# Editing an antibody Fv against a DUF695 domain-containing protein

The target, a DUF695 domain-containing protein: MLISCTSVFSQSATGTDSSSKVPVTFLISEDDNAYGELVGNTTTSLLDVCDDAMDVAYKKWIYMLADMEEEAEAIGFDIKGLKIWINFFWNSDGSIDHIVYYPKPNSKNIEYKDFTKFLDHFAETYVLDVKAESSFAHYGSASFPTFVAQMFPERNKE

The starting Fv (numbered sequentially along each chain, with VH or VL distinguishing its residues from the target's): VH: QVQLVESGGGLIQPGGSLRLSCAVSGFSISDYNMTWVRQAPGKGLEWVSVILVNGDTYYADSVVGRFTISRDNSKNTLYLQMNSLRAEDTAVYYCASPDVENRYSPALAYWGQGTLVTVSS VL: DIQMTQSPSTLSASVGDRVTITCRASQSVRKLLAWYQQKPGKAPKLLIYDAKKLQSGVPSRFSGSGSGTEFTLTISSLQPDDFATYYCQQLKNYRSLTFGQGTKVDIK

The two are predicted to dock like this:
Amino acid sequence: MLISCTSVFSQSATGTDSSSKVPVTFLISEDDNAYGELVGNTTTSLLDVCDDAMDVAYKKWIYMLADMEEEAEAIGFDIKGLKIWINFFWNSDGSIDHIVYYPKPNSKNIEYKDFTKFLDHFAETYVLDVKAESSFAHYGSASFPTFVAQMFPERNKE
Amino acid sequence: QVQLVESGGGLIQPGGSLRLSCAVSGFSISDYNMTWVRQAPGKGLEWVSVILVNGDTYYADSVVGRFTISRDNSKNTLYLQMNSLRAEDTAVYYCASPDVENRYSPALAYWGQGTLVTVSS
Amino acid sequence: DIQMTQSPSTLSASVGDRVTITCRASQSVRKLLAWYQQKPGKAPKLLIYDAKKLQSGVPSRFSGSGSGTEFTLTISSLQPDDFATYYCQQLKNYRSLTFGQGTKVDIK
Repeated sequence: MLISCTSVFSQSATGTDSSSKVPVTFLISEDDNAYGELVGNTTTSLLDVCDDAMDVAYKKWIYMLADMEEEAEAIGFDIKGLKIWINFFWNSDGSIDHIVYYPKPNSKNIEYKDFTKFLDHFAETYVLDVKAESSFAHYGSASFPTFVAQMFPERNKE
Repeated sequence: QVQLVESGGGLIQPGGSLRLSCAVSGFSISDYNMTWVRQAPGKGLEWVSVILVNGDTYYADSVVGRFTISRDNSKNTLYLQMNSLRAEDTAVYYCASPDVENRYSPALAYWGQGTLVTVSS
Repeated sequence: DIQMTQSPSTLSASVGDRVTITCRASQSVRKLLAWYQQKPGKAPKLLIYDAKKLQSGVPSRFSGSGSGTEFTLTISSLQPDDFATYYCQQLKNYRSLTFGQGTKVDIK
């Protein structure tokens, strides 16, 4: 399976009260308790929102990562070579509530404070093209460059 | 203090060439995408060209093949080489940059005062 | 290219009026839109970025809204300093940063 998990509860669910403020974006090692609260509070997956159509869910995921790559280039922020595990938490309208990430061992080393700030901006301005009945999440892999032009040449025609 | 100062405008005949300069102080142009925007007399703003941090360049269809954006990082200066000039290139030319205090927005926060290029026989 | 269309092209208003300017994109730009003010003989001044965020030093009577293809700049109570031409600009396609054609705000 190209997407490793259909449920955000598979790693660590905590069911704690989420009344404390959780950062919009963070590196997982900086706030493990916040990550546990997010996972515990989100039960619907991106795949669920896409009616279990794996190809539809993957396309929305990879198109979002390509949009992220383009926003980085638009401000001169070089993320080529970055390889991360990344968890997105969306509101029901497709706006982004939180992003949590962890670099893979072979990832290009960058200033993660700057990448977190970049992701904060992406979260403020990006809306996934879905409508859902509740908040939802997806945990996946991201590598840059995304190679979306090779895999989905029709994206540039829309 | 950020300052962008354009120069090199003037009167030129059609088919001629000019090079515009934009001297930048207050930040390093190598760290930001840099943009040329023009405005014909009495008309709206028209995007002309951008040079990205990685050195890639892009142009409006109206100027592609005739104009070349470049920079000299050691002089902190942006250039626009304009060849095969036409009457419709008559405009005030601005250089512009993103906000150096807000690295995560590409919106054009700093502008020079512009340099006038008049293409007339 | 993403085309940006503003309306109205010109409006007349009095000091104290609420003024609304609309910008439409030919395709979604999400929230990647800026608003500029320009007075005759001057360079444009950035007012709003990311559709609704106020640039530092811009008075709070200016506000922006919208997402996708429809955007609005609002001046809640027009001041004498606000008679100018206003431009929107899409920032989604950073390889072709197109502007709207402008909206001139004149004294009534």

Every structure and outcome here is computed rather than measured, so experiments could tell a different story.

## Trial 1: histidine in place of VL Tyr94

VL Tyr94, in CDR-L3, lies against the target's helical Glu70, Glu73 and Ala74 and hydrogen-bonds to Glu73. Is the interaction likely to be reinforced by histidine here?

Prediction: Yes, likely reinforced, and this variant becomes the incumbent. Histidine, a smaller polar ring, touches the same residues and keeps the hydrogen bond, so the contacts do not explain its advantage.

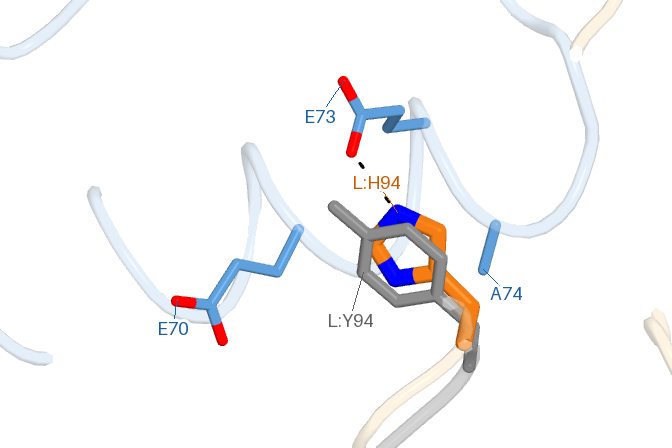
Histidine (orange) in place of VL Tyr94 (gray), with target Glu70, Glu73 and Ala74 (blue). The close-ups each come from a single predicted structure, whose polar contacts are dashed; the text goes by what most predictions agree on, which may be fewer bonds.

## Trial 2: tyrosine in place of VH Asn54

VH Asn54, in CDR-H2, only grazes Glu73. Does tyrosine weaken or strengthen predicted binding?

Prediction: It weakens it, and the incumbent stays. The tyrosine rests on Asp78 and hydrogen-bonds to the backbone of Phe77 and Asp78. These added contacts leave the decline unexplained, though burying polar groups may cost more than the bonds repay.

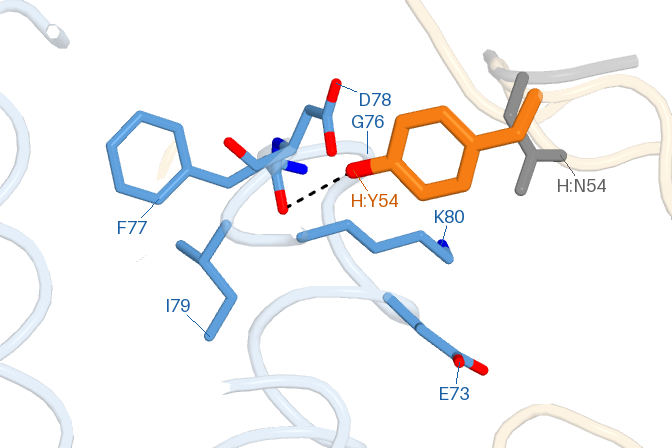
Tyrosine in place of VH Asn54, with target Glu73, Phe77 and Asp78.

## Trial 3: methionine in place of VH Tyr104 and VL Leu32, phenylalanine in place of VH Ser105, lysine in place of VL Gln27

In CDR-H3, VH Tyr104 meets Lys117, Phe118 and His121, its backbone hydrogen-bonding to His121, while VH Ser105 brushes Ile75. In CDR-L1, VL Gln27 skims Glu158 and VL Leu32 touches Glu71. Say we engineer all four edits: gain, loss, or no real change in modelled binding?

Prediction: Loss, so none is kept. VH Met104 contacts Ile75, Lys117 and Phe118, and VH Phe105 meets His121, but the backbone bond to His121 disappears. VL Met32 still touches Glu71, and VL Lys27 has no lasting partner. Elsewhere, VL Arg30 loses its salt bridge to Asp67 and VL Lys31 leaves Thr125. Together these losses may outweigh a new bond from VH Arg103 to the Gly76 backbone.

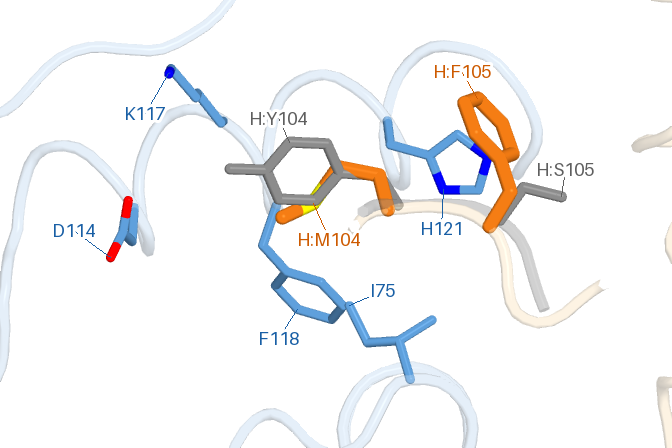
Methionine in place of VH Tyr104 and phenylalanine in place of VH Ser105, with target Ile75, Lys117, Phe118 and His121.

## Trial 4: arginine in place of VH Asn33, tyrosine in place of VH Pro106 and VL Lys53, asparagine in place of VL Asp50

VH Asn33, in CDR-H1, hydrogen-bonds to the backbone of Glu73 and Ala74, and VH Pro106, in CDR-H3, sits against Ala74. In CDR-L2, VL Asp50 hydrogen-bonds to His121 and touches Thr125, while VL Lys53 forms a salt bridge with Glu124. If we introduce these edits, should we expect the binder to improve?

Prediction: No, expect a large decline, and the incumbent stands. VH Tyr106 hydrogen-bonds to Glu71 and His121, and VL Tyr53 to Glu124. However, VH Arg33 merely brushes Ala74, VL Asn50 keeps only Thr125, and VL His94 loses its bond to Glu73. The bulkier residues may shift the fit, but no single edit can be blamed.

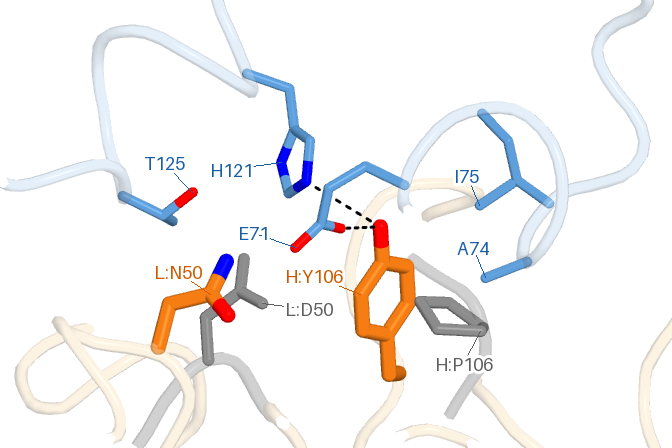
Tyrosine in place of VH Pro106 and asparagine in place of VL Asp50, with target Glu71, Ala74, His121 and Thr125.

## Trial 5: tyrosine in place of VL Lys31 and VL His94

VL Lys31, in CDR-L1, touches Thr125, and VL His94 meets Glu70, Glu73 and Ala74. Does the double-tyrosine variant enhance predicted binding?

Prediction: No, it reduces binding and is set aside. VL Tyr31 hydrogen-bonds to Glu71 and Thr125, while VL Asp50 loses its packing against His121 and Thr125. VL Tyr94 keeps the histidine's contacts, but it reverses the favorable first edit, which may account for some or all of the decline.

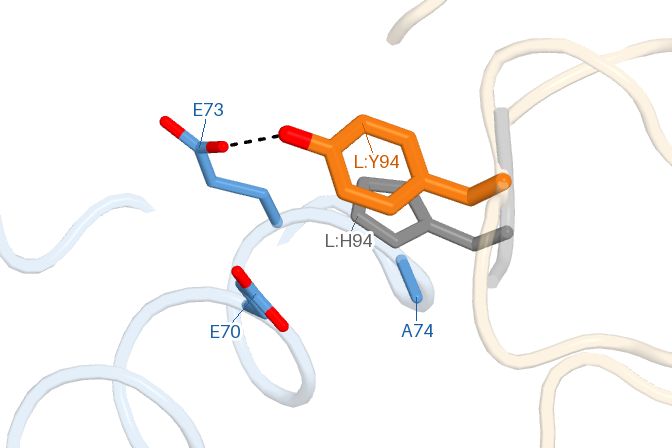
Tyrosine in place of VL His94, with target Glu70, Glu73 and Ala74.

## Trial 6: tyrosine in place of VL Gln27, VL Lys31 and VL Asp50, arginine in place of VL Asn93

VL Gln27 grazes Glu158, VL Lys31 touches Thr125, and VL Asp50 engages His121 and Thr125. VL Asn93, in CDR-L3, has no consistent target contact. Evaluate this set: better binder, worse binder, or equivalent?

Prediction: A far worse binder, so the incumbent remains. The tyrosines rest on Glu158, Thr125 and His121 respectively, and VL Arg93 bonds to the Asn156 backbone. VL Tyr50 lacks the aspartate's hydrogen bond and may be too bulky for its site, though its effect is not isolated.

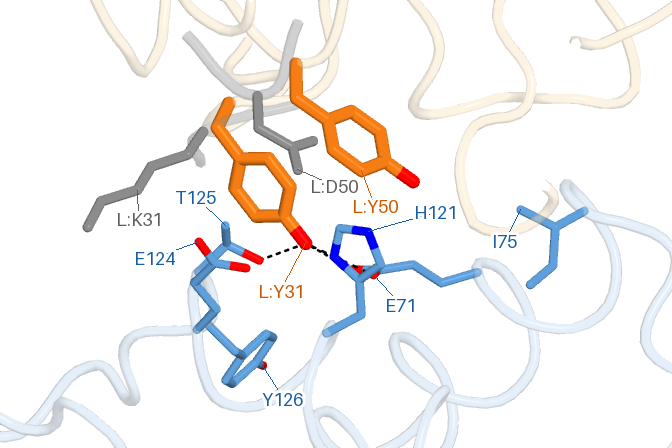
Tyrosine in place of VL Asp50 and VL Lys31, with target His121, Glu124 and Thr125.

## Trial 7: lysine in place of VL Arg95

VL Arg95, in CDR-L3, forms a salt bridge with Glu73. Is lysine likely to reinforce the interaction with the target?

Prediction: No, it is likely left as is, and arginine stays. Lysine makes the same salt bridge, suggesting that either positive side chain serves.

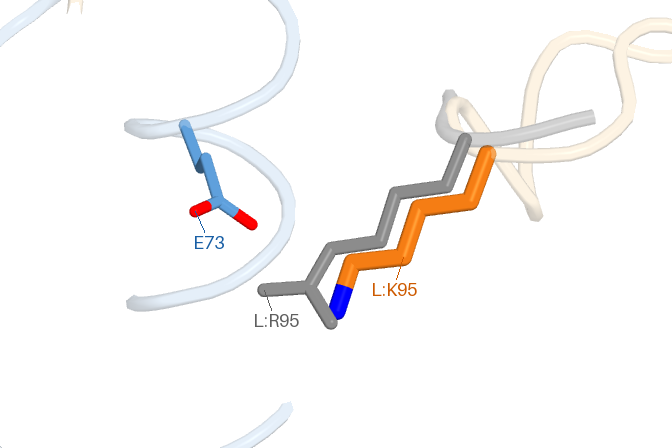
Lysine in place of VL Arg95, with target Glu73.

## Trial 8: threonine in place of VL Asp50

VL Asp50 lies against His121 and Thr125, hydrogen-bonding to the histidine. Does threonine weaken or strengthen computed binding?

Prediction: Neither; it is about steady, and aspartate is retained. Threonine makes only glancing contact with those residues, so the hydrogen bond appears to bring little net benefit.

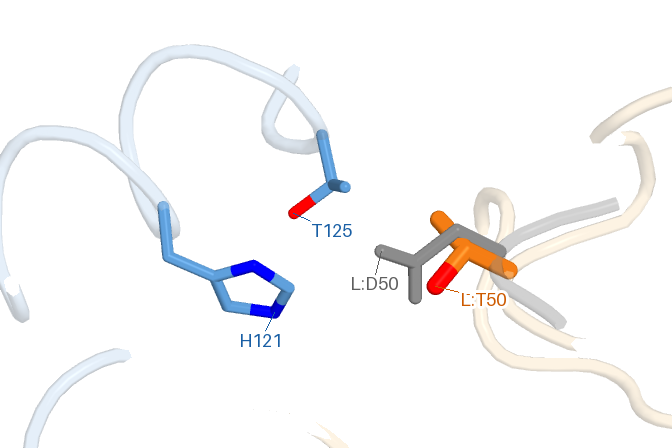
Threonine in place of VL Asp50, with target His121 and Thr125.

## Trial 9: aspartate in place of VH Asn33, threonine in place of VH Val53

VH Asn33 bonds to the backbone of Glu73 and Ala74, and VH Val53, in CDR-H2, covers the loop residue Gly76. Say we make both edits: gain, loss, or no real change in predicted binding?

Prediction: A large loss, and both are dropped. The variant cannot be placed reliably on the target, so its contacts are unknown. A negative charge near Glu73 and backbone carbonyls could be unfavorable, as could a hydroxyl where valine offers a methyl group.

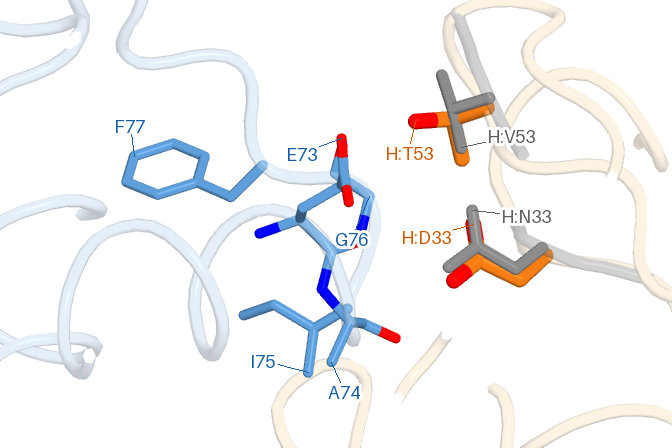
Aspartate in place of VH Asn33 and threonine in place of VH Val53, laid onto the incumbent's pose, with target Glu73, Ala74 and Gly76.

## Trial 10: leucine in place of VH Tyr104, phenylalanine in place of VL Arg30

VH Tyr104 lies along the helical Lys117, Phe118 and His121. VL Arg30, in CDR-L1, touches Tyr126 and forms salt bridges with Asp67 and Glu71. If we introduce this pair, should we expect improvement?

Prediction: Yes, improvement is expected, and both edits join the incumbent. VH Leu104 gives up Phe118 but keeps Lys117 and its backbone bond to His121. VL Phe30 rests on Asp67 and Tyr126 without the salt bridges, and VL Lys31 gains a backbone-to-backbone hydrogen bond with Thr125. A closer backbone fit may help, but neither edit can be credited alone.

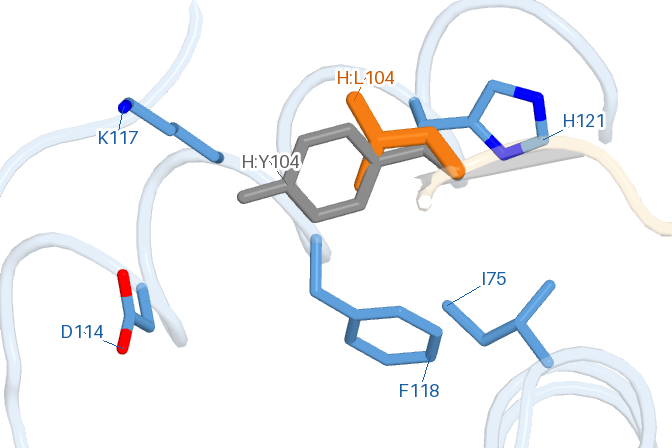
Leucine in place of VH Tyr104, with target Lys117, Phe118 and His121.

## Trial 11: threonine in place of VH Arg103, histidine in place of VH Ser105, leucine in place of VL Phe30, arginine in place of VL Asp50

VH Arg103 and VH Ser105 skim Ile75 from CDR-H3. VL Phe30 meets Asp67 and Tyr126, and VL Asp50 engages His121 and Thr125 near the similarly charged Glu124. Does this variant enhance modelled binding?

Prediction: No, it reduces binding sharply, and the incumbent holds. No dependable arrangement of the complex emerges to explain why. Arginine might complement Glu124 in charge yet be too long for the site, though the other edits could equally be responsible.

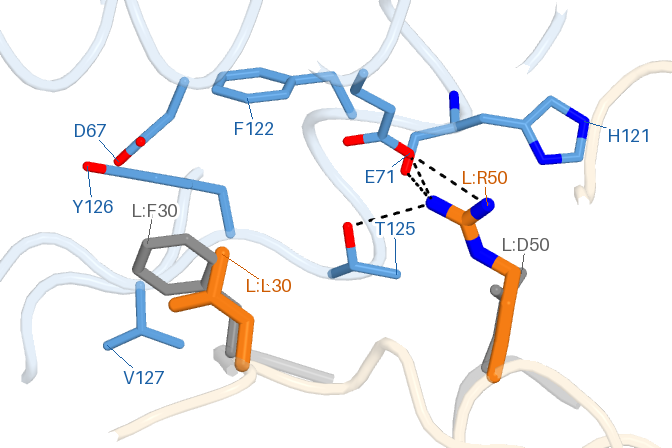
Arginine in place of VL Asp50 and leucine in place of VL Phe30, with target Asp67, His121, Thr125 and Tyr126.

## Trial 12: tyrosine in place of VH Asn33

VH Asn33 still bonds to the backbone of Glu73 and Ala74. Evaluate tyrosine here: better binder, worse binder, or equivalent?

Prediction: Roughly equivalent, so asparagine stays. The tyrosine only brushes Ala74, VH Pro106 loses Ala74 and Ile75, and VL Lys31 gains Val127. The asparagine's bonds therefore seem dispensable, and their loss alone probably does not explain the earlier declines.

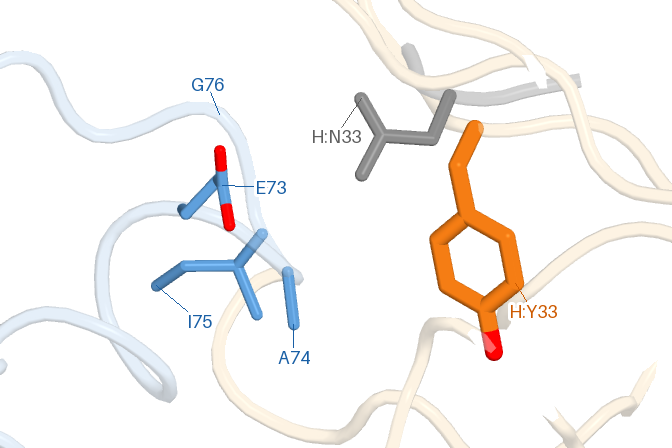
Tyrosine in place of VH Asn33, with target Glu73, Ala74 and Ile75.

## Trial 13: phenylalanine in place of VH Asn33, asparagine in place of VL Leu32

VH Asn33 holds the same backbone bonds, while VL Leu32 nestles against Glu71 and Thr125. Is the interaction likely to be reinforced by these edits?

Prediction: No, it is likely severely undermined, and neither is adopted. The modelled complex is too uncertain to read contacts from. Since VH position 33 tolerates tyrosine, suspicion falls on losing the leucine's nonpolar surface, although that edit is not tested alone.

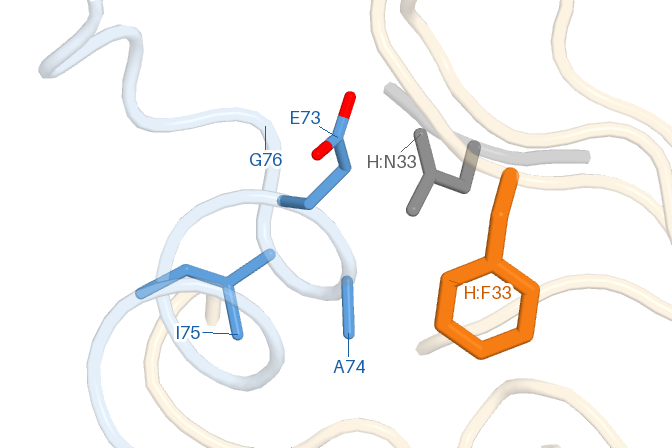
Phenylalanine in place of VH Asn33, with target Glu73, Ala74 and Ile75.

## Trial 14: histidine in place of VH Pro98, leucine in place of VH Pro106 and VL Lys31, asparagine in place of VL Phe30

In CDR-H3, VH Pro98 has no lasting target contact and VH Pro106 touches Ala74 and Ile75. VL Phe30 meets Asp67 and Tyr126, and VL Lys31 pairs backbones with Thr125. Say we engineer all four: gain, loss, or no real change in predicted binding?

Prediction: Gain, and this variant becomes the incumbent. VL Asn30 keeps Tyr126 and hydrogen-bonds to the Val127 backbone, VL Leu31 preserves the Thr125 contacts, and VL Lys92 gains a salt bridge with Asp67. VH Leu106 touches Ala74, while VH His98 finds no steady partner. The VL gains may outweigh the bonds lost from VH Asn33 to Glu73 and from VH Leu104 to His121, but the credit belongs to the whole set.

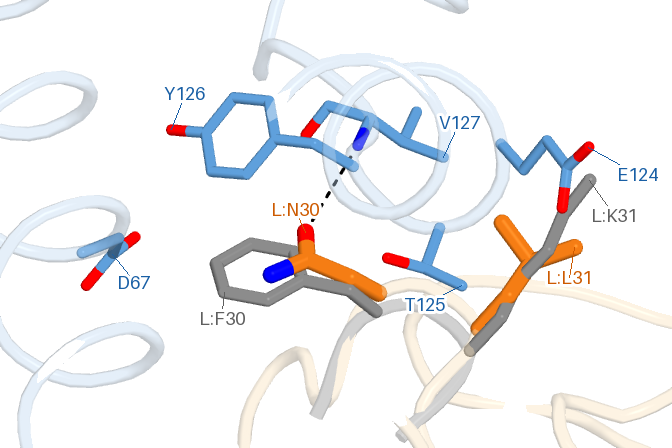
Asparagine in place of VL Phe30 and leucine in place of VL Lys31, with target Asp67, Thr125, Tyr126 and Val127.

## What does this target want from a binder?

The best design overall: VH: QVQLVESGGGLIQPGGSLRLSCAVSGFSISDYNMTWVRQAPGKGLEWVSVILVNGDTYYADSVVGRFTISRDNSKNTLYLQMNSLRAEDTAVYYCASHDVENRLSLALAYWGQGTLVTVSS VL: DIQMTQSPSTLSASVGDRVTITCRASQSVNLLLAWYQQKPGKAPKLLIYDAKKLQSGVPSRFSGSGSGTEFTLTISSLQPDDFATYYCQQLKNHRSLTFGQGTKVDIK

It carries VH His98, VH Leu104, VH Leu106, VL Asn30, VL Leu31 and VL His94. Its interface is modelled with confidence, and it is predicted to bind far better than the starting Fv.

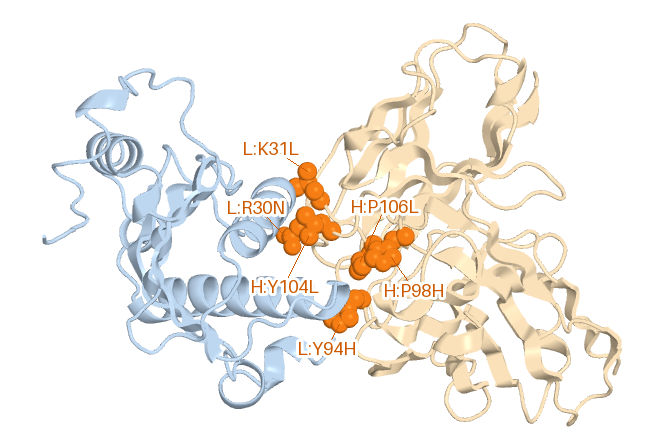
The final complex, with the target pale blue, the binder pale orange and the side chains that differ from the start as orange spheres.

Along the acidic helix from Asp67 to Ala74, the predictions favor positive side chains alongside close packing. VL Lys92 pairs with Asp67, and either arginine or lysine at VL 95 pairs with Glu73. Histidine is preferred to tyrosine at VL 94, the only improvement traced to a single edit. VL Leu32 and VH Leu106 supply nonpolar contact.

From His121 to Val127, the favored design puts VH Leu104 against His121, VL Lys53 opposite Glu124, and VL Asn30 and VL Leu31 along the target's backbone, although none of these is tested alone. VL 50 accepts small polar aspartate or threonine, and VH 33 accepts asparagine or tyrosine.

The predictions argue against tyrosine at VH 54. Less certainly, since the edits come in groups, they also disfavor bulky residues at VL 50, charged ones at VH 33 and asparagine at VL 32.